# Nanobody mutations at the interface with an ABM domain-containing protein

The target was an ABM domain-containing protein from Actinomycetes, possibly a single domain of the full protein, and the binder was a 118-residue nanobody.

Target sequence: MLVVTRLRTPSGPDTPSGPGNPDPAAEQGLREGLLRALAILAAKPGYVGGGVGRNIDDPTLWVLTTHWKNVGSYRRALGSYEGKMHIQPLMVHALDEPSAYEVVEEGTDLNEARSRSLG

Starting binder sequence: QVQLQESGGGLVQPGGSLRLSCAASGFTIDNALMSWVRQAPGEGREWVSSIFPWDGDTYYADSVKGRFTIARDNVKNTLYLLMDSLKSDDTAVYYCARQKESSGFLSWGQGTQVTVSS

Modelled complex:
């Protein structure tokens, strides 16, 4: 399971947000929060790997990547107290896009996963 | 369609109280990760509070702990934010949001303005 979350540096009160113009205090807070979140997730069962990055062309654009043995491991990590408390403040800065992917390799039979909200 | 409609904002003096409501349609709020997020003029979004699916565990940003309470009414399918001891720093547009399990947000309301001024 691969998770790719892209995030934008938050705006400060007197600093406009956008490509190439990050607020230094907001950038430092996001960087620290992302690295802490990665460390917490890395300690959870089923974690395989991950990283934090900043886009080389747009320094206001960041990424948190993680790799998990399966969907269940990822969901349990996010459902933990530490996961909830350290991930939620970051996720308000996330781009509105899908983040969770199943791994595809040669010969992979894709899961028949369905939305867990089966109305 | 999923829809979220906030109400209950207004002008209030420091130390005052407000109750925000978010009427949800198109899904059942007790099986969703629901959040309040605020944005002050010229600032980024700030997470305020979340209530987790089914068990209803609640979580708060440090800036609002002990002053704000998130609650849901599953019969009315409505999310609430009870705000006490309001400060000028609480001035913002408040959004109700449905979050994904995996991260990110599925839907947002239109927002309701809260202004705390003397």
């Amino acid at each position: 399971m691969l998770v790719v979350t892209r995030l934008r540096t938050p705006s400060g009160p007197d600093t406009p947000s956008g490509p190439g113009n990050p607020d230094p205090a907001a950038e430092q807070g996001l960087r620290e929060g992302l690295l802490r979140a990665l460390a917490i997730l890395a300690a959870k069962p089923g974690y395989v790997g991950g990283g934090v990055g900043r886009n080389i062309d747009d320094p206001t654009l960041w990424v948190l990547t993680t790799h998990w043995k399966n969907v269940g491991s990822y969901r349990r990590a996010l459902g933990s107290y530490e996961g909830k408390m350290h991930i939620q403040p970051l996720m308000v800065h996330a781009l509105d896009e899908p983040s969770a992917y199943e791994v595809v390799e040669e010969g992979t039979d894709l899961n028949e996963a369905r939305s867990r909200s089966l109305g | 369609q999923v829809q979220l409609q906030e109400s209950g904002g207004g002008l209030v003096q420091p130390g005052g109280s407000l109750r925000l409501s978010c009427a949800a349609s198109g899904f059942t709020i007790d099986n969703a990760l629901m959040s309040w997020v605020r944005q002050a003029p010229g600032e980024g979004r700030e997470w305020v509070s979340s209530i987790f699916p089914w068990d209803g565990d609640t979580y708060y940003a440090d800036s609002v702990k002990g002053r704000f309470t998130i609650a849901r009414d599953n019969v009315k399918n409505t999310l609430y934010l009870l705000m006490d001891s309001l400060k000028s720093d609480d001035t913002a547009v408040y959004y109700c949001a449905r979050q994904k399990e995996s991260s990110g947000f599925l839907s947002w309301g239109q927002g309701t303005q809260v202004t705390v001024s003397s």

The site combined a helical surface, including target Y81, K84, M85, Q88, M91 and V92, with an adjoining loop from L95 to A100. The binder met it through its framework and its CDR2 and CDR3 loops. Numbering is sequential along each chain and follows no antibody scheme.

All structures and outcomes here were computed predictions, not measurements. Each mutant was compared with its parent, the best design up to that point.

## The helical surface and neighboring CDR positions

The F52W+F105I mutant was predicted to keep its affinity. In the parent, binder F52 in CDR2 lay against target K84, and binder F105 in CDR3 covered target M91 and V92. Both replacements were hydrophobic, which may explain the tolerance, but the mutant could not be placed reliably on the target. The parent was retained.

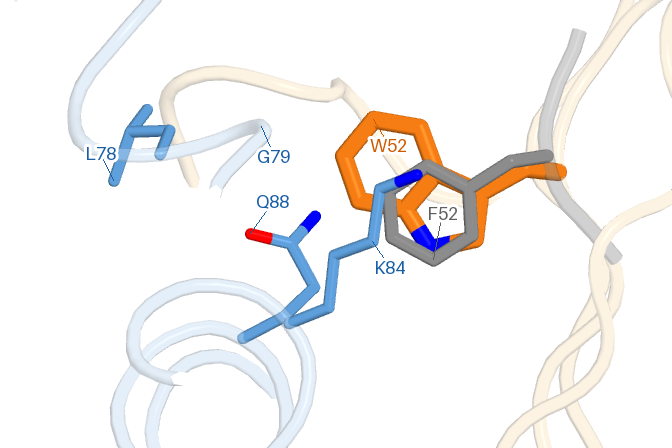
Binder mutation F52W, with the old side chain in gray, the new one in orange, and target L78, G79, K84 and Q88 in blue. Here and below, any dashes link polar atoms that lie close in one sampled model; some don't hold up in repeat predictions, and the text doesn't count them.

Turning to S102D+F105T, the pair was predicted to hurt binding. Binder S102 in CDR3 had only grazed target Y74, S99 and A100. A small, polar threonine at binder position 105 would probably cover target M91 and V92 poorly, although the mutant's position was uncertain and the added charge could also have contributed.

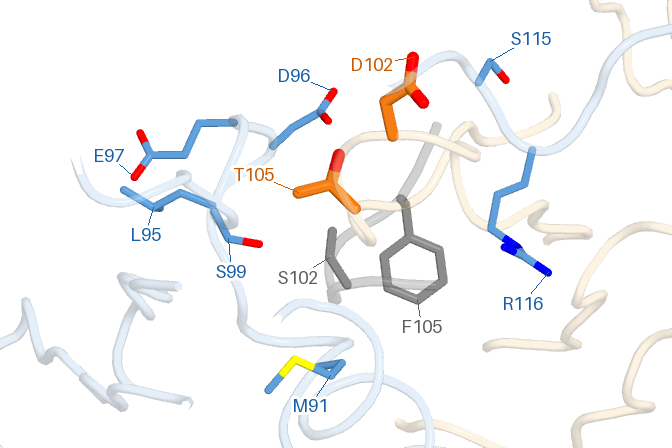
S102D+F105T laid onto the parent's pose, near target M91, L95, D96, E97 and S99.

In short, the prediction for L33P+K100D was likely no change. Binder L33 in CDR1 had marginal contact with target Q88, as did binder K100 in CDR3 with target P98. Neither replacement held a steady contact, while binder F52 gained packing against target Q88. Both positions appeared peripheral, and neither mutation was kept.

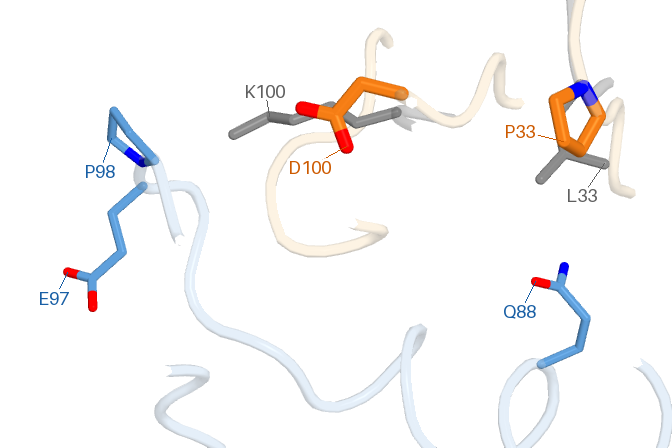
L33P+K100D, shown with target Q88, E97 and P98.

The Y59W+F105K mutant lost predicted affinity. Binder Y59 in CDR2 had rested on target Y81, K84 and M85. Tryptophan may have been too bulky there, or lysine at binder position 105 may have suited the nonpolar target M91 and V92 poorly. No dependable model of the complex was available to support either explanation.

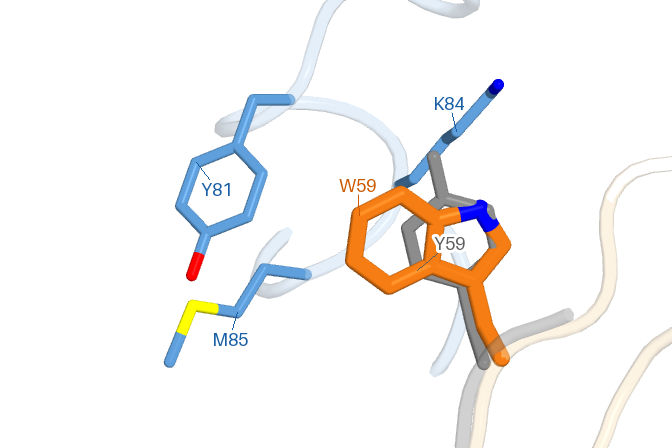
Y59W beside target Y81, K84 and M85.

As for S102N+F105E, it was expected to impair binding. The mutant again lacked a trustworthy placement, so its contacts were unknown. Burying a carboxylate where binder F105 had met target M91 and V92 would be costly, and the mutants so far suggested that this patch preferred a hydrophobic partner. The starting design remained the parent.

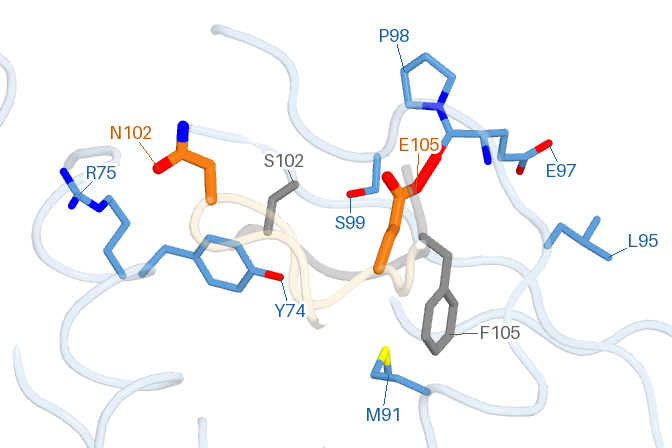
S102N+F105E with target Y74, R75, M91, L95 and E97 to S99.

## The target loop and its surroundings

The prediction for S103R, in brief, was likely better binding. Binder S103 in CDR3 had only brushed target M91 and S99. Arginine formed a salt bridge with target D96 and lay along E97 and P98, while binder F52 gained contact with target Q88. A long, positively charged side chain appeared to complement this acidic loop, and S103R was carried forward.

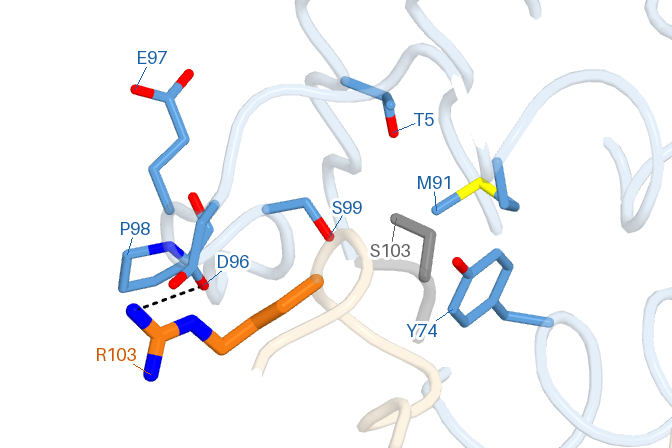
S103R among target M91, D96, E97, P98 and S99.

The F52L+S102D mutant was predicted to lose affinity relative to this new parent. Binder L52 still reached target K84 but no longer Q88. Binder S102 had by now paired backbone to backbone with target S99; aspartate lost that pairing, though it kept other hydrogen bonding to the residue. Hydrogen bonds from binder S50 to target Q88 and from binder Y59 to target K84 also disappeared. Either mutation could have been responsible.

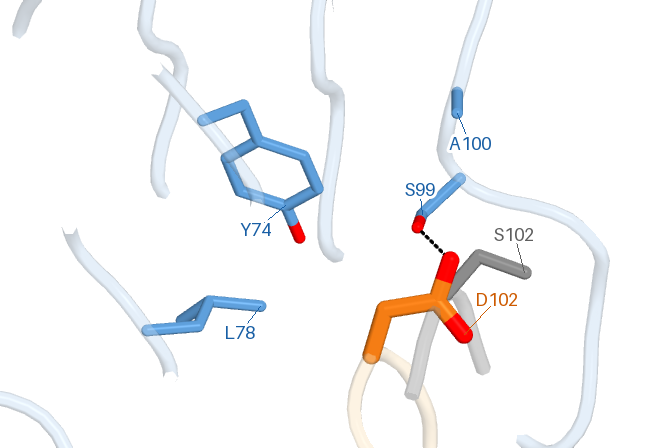
S102D near target Y74, L78, S99 and A100.

In the case of L33T+R103L, modelled binding suffered. Binder T33 made no stable contact. Binder L103 settled against target T5, L78 and M91 and made a backbone hydrogen bond to S99, but the salt bridge to target D96 was gone, as was a hydrogen bond between binder S102 and target S99. The new hydrophobic packing may not have repaid those polar losses, and the parent was kept.

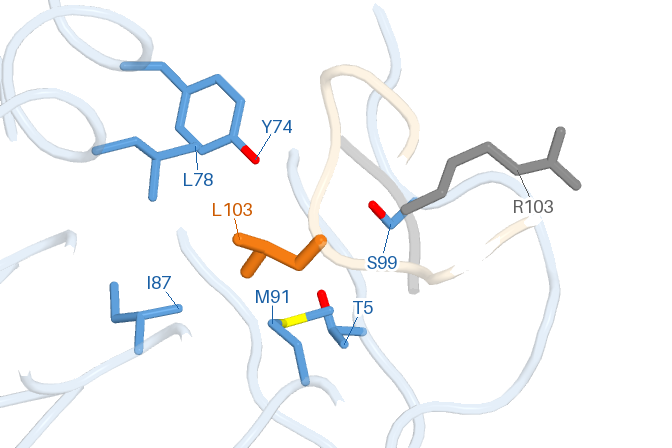
R103L, with the parent laid onto the new pose, near target T5, L78, M91 and S99.

## Around target Q88 and M91

For S50T, the computed result was likely no change. Binder S50 in CDR2 hydrogen-bonded to target Q88, and threonine preserved that bond, presumably because it also carries a hydroxyl. Binder F52 lost its packing against target Q88 without evident cost. The mutation was not adopted.

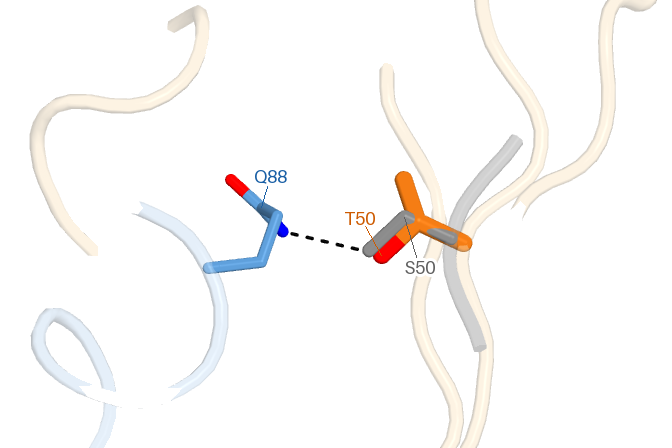
S50T next to target Q88.

The L33T+Q99F mutant gained predicted affinity. Binder Q99 in CDR3 had hydrogen-bonded to target Q88, whereas phenylalanine lay against both Q88 and M91. Binder E101 also gained a backbone hydrogen bond to target Y74 and packing against L78. Since binder T33 had no persistent contact, the aromatic ring was the more plausible contributor, though the pair was not separated. Both mutations joined S103R in the parent.

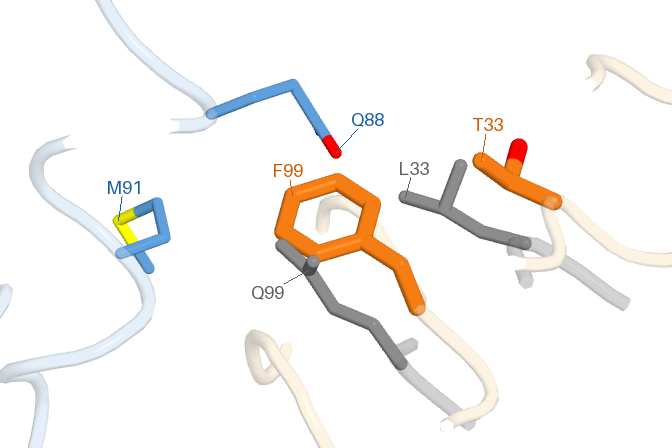
L33T+Q99F with target Q88 and M91.

Moving to F99M, this mutation was predicted to hurt binding severely. Methionine touched the same target residues, Q88 and M91, but the binder shifted and its R103 lost packing against target E97. The contacts alone did not explain so large a loss. A flat, rigid ring may have filled this space in a way that a flexible hydrophobic chain could not.

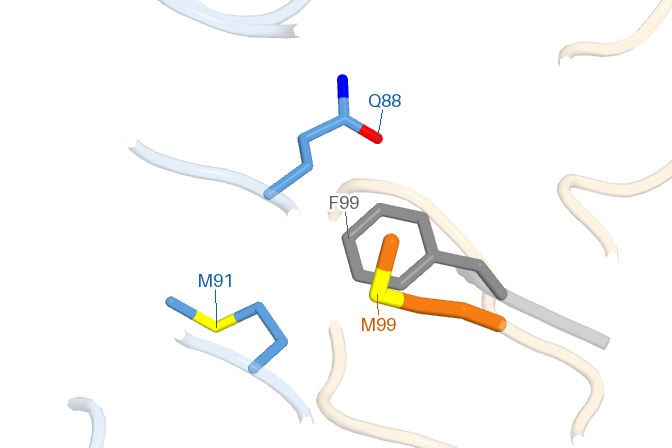
F99M beside target Q88 and M91.

In summary, F52L+F99V was predicted to bind far worse. In the parent, binder F52 lay against target K84, and binder F99 against target Q88 and M91. With both rings replaced by smaller branched side chains, no reliable binding geometry emerged. This agreed with a preference for phenylalanine at binder position 99, although F52L may have shared in the loss.

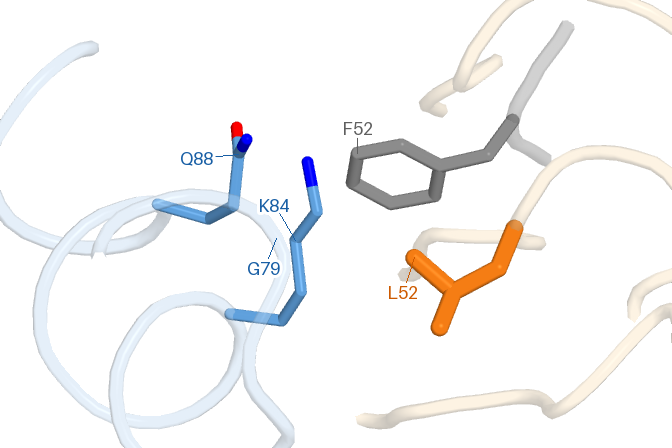
F52L near target G79, K84 and Q88.

The R103S+F105P mutant was computed to lose affinity. Binder S103 lacked the salt bridge to target D96 and only skimmed E97 and S99, while binder P105 left target V92 and made slight contact with M91, A94 and D96. The binder shifted: its framework W47 gave up target Q88 for V92, its R45 left V92, and its S50 lost the hydrogen bond to Q88. Removing both CDR3 side chains probably unsettled the wider interface, and the parent was unchanged.

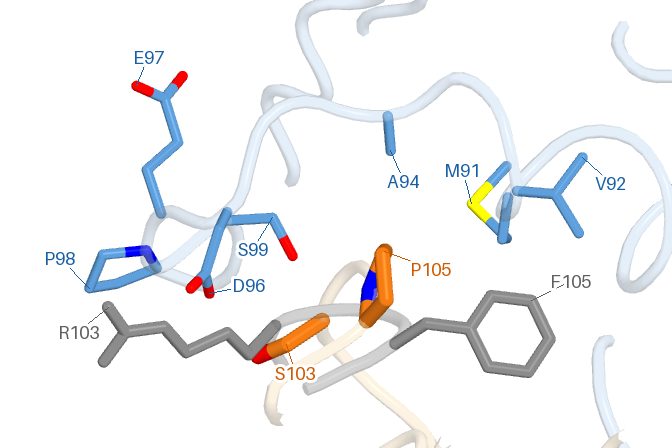
R103S+F105P with target M91, V92, A94 and D96 to S99.

## Polar contacts of CDR2 and CDR3

As for P53V+W54D, the pair was predicted to help binding greatly. Neither CDR2 residue had held a steady target contact in the parent, and binder V53 still made none. Binder D54, however, formed a salt bridge with target K84, as did the neighboring binder D55, and binder W47 gained a hydrogen bond to target Q88. Negative charge around the lysine was the likeliest explanation, although replacing proline may have helped the loop adjust. Both mutations were carried forward.

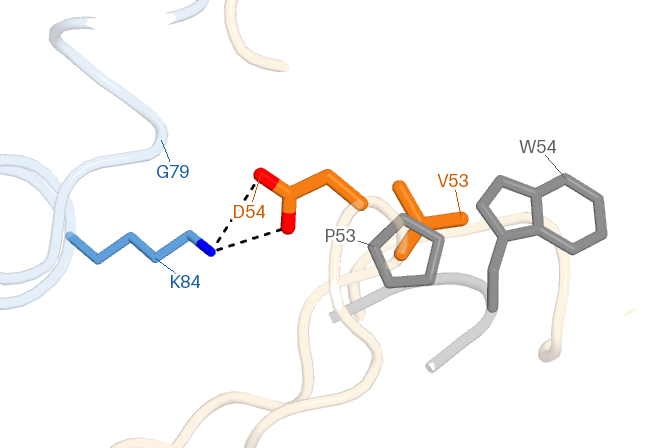
P53V+W54D, with the parent laid onto the new pose, beside target G79 and K84.

For S102D+F105T, now made in this parent, the prediction was likely much worse binding. Binder D102 lost the hydrogen bonding to target S99 and only grazed M1, V71 and A100. Binder T105 left target M91 and V92 for a glancing contact with P98. As the binder moved, its W47 lost target M85 and Q88. New contacts from binder G104 to target S99 and from binder W108 to target V92 evidently did not compensate.

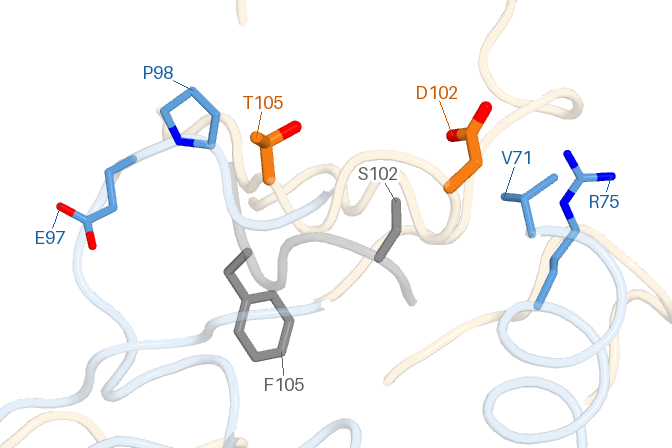
S102D+F105T, with the parent laid onto the new pose, near target V71, R75, E97 and P98.

The S50V mutant showed a large loss of predicted affinity. Valine touched target Q88 but could not hydrogen-bond to it. Binder W47 lost packing against target M85, and binder F52 against target Q88, although binder D57 gained a salt bridge to target K84. Because the similarly shaped threonine had been tolerated in an earlier parent, the missing hydroxyl was a more probable cause than added bulk.

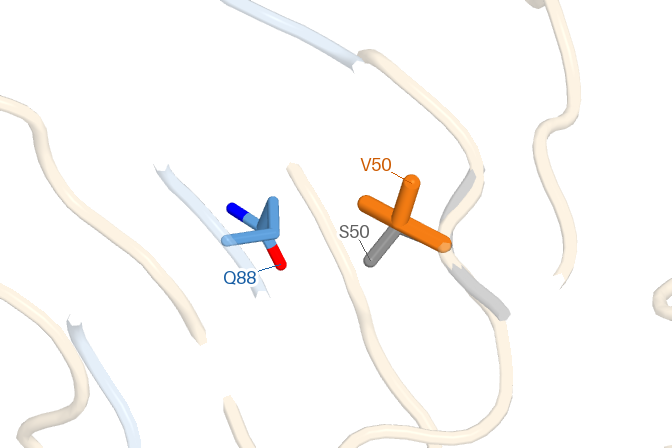
S50V next to target Q88.

Turning to S102N, modelled binding was essentially unchanged. Asparagine preserved the hydrogen bonding to target S99, including the backbone pairing, and added packing against target A100 and L118 without clear benefit. This tolerance suggested that F105E had driven the earlier loss in S102N+F105E, although the parents differed. S102N was not retained.

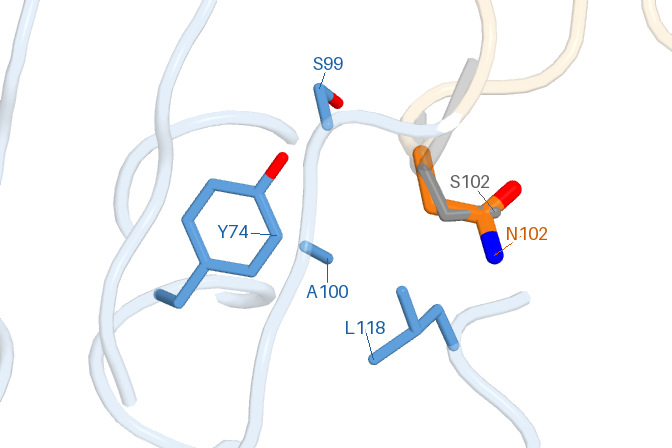
S102N with target Y74, S99, A100 and L118.

## The complete interface

The best design carried L33T+P53V+W54D+Q99F+S103R. It was predicted to bind far better than the starting binder, and its interface was modelled with confidence.

Final binder sequence: QVQLQESGGGLVQPGGSLRLSCAASGFTIDNATMSWVRQAPGEGREWVSSIFVDDGDTYYADSVKGRFTIARDNVKNTLYLLMDSLKSDDTAVYYCARFKESRGFLSWGQGTQVTVSS

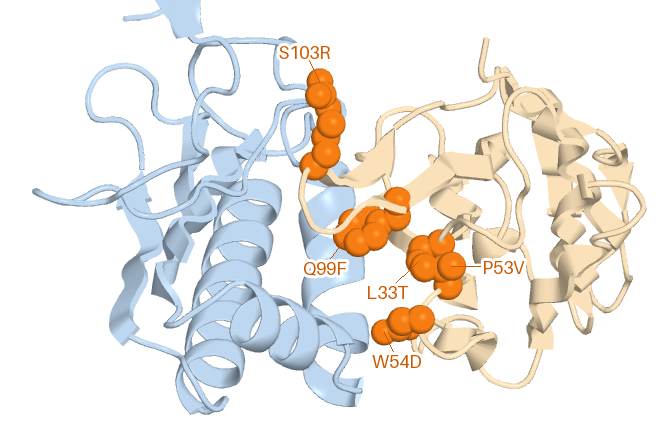
The whole final complex, with the target in pale blue, the binder in pale orange, and side chains that differ from the start as orange spheres.

On the helical surface, the predictions favored a binder that surrounded target Q88 with both polar and aromatic groups. Binder S35, W47 and S50 supplied hydrogen bonds, and position 50 was best served by a small side chain with a hydroxyl. Phenylalanine was preferred at binder position 99, against target Q88 and M91. A large hydrophobic residue at binder position 105 suited target M91 and V92, with framework V37 and R45 also covering V92. Binder F52 and Y59 extended the aromatic packing toward target K84.

Around this core, the predictions favored complementary charges: acidic binder residues at positions 54 and 55 for target K84, and arginine at position 103 for target D96. At binder position 102, neutral serine or asparagine preserved the backbone pairing with target S99.

The clearest binder changes to avoid were removing the hydroxyl at position 50 and replacing the ring at position 99 with an aliphatic chain. On evidence from paired mutations only, the predictions also disfavored losing R103, leucine at position 52, aspartate at position 102, and a charged residue, threonine or proline at position 105.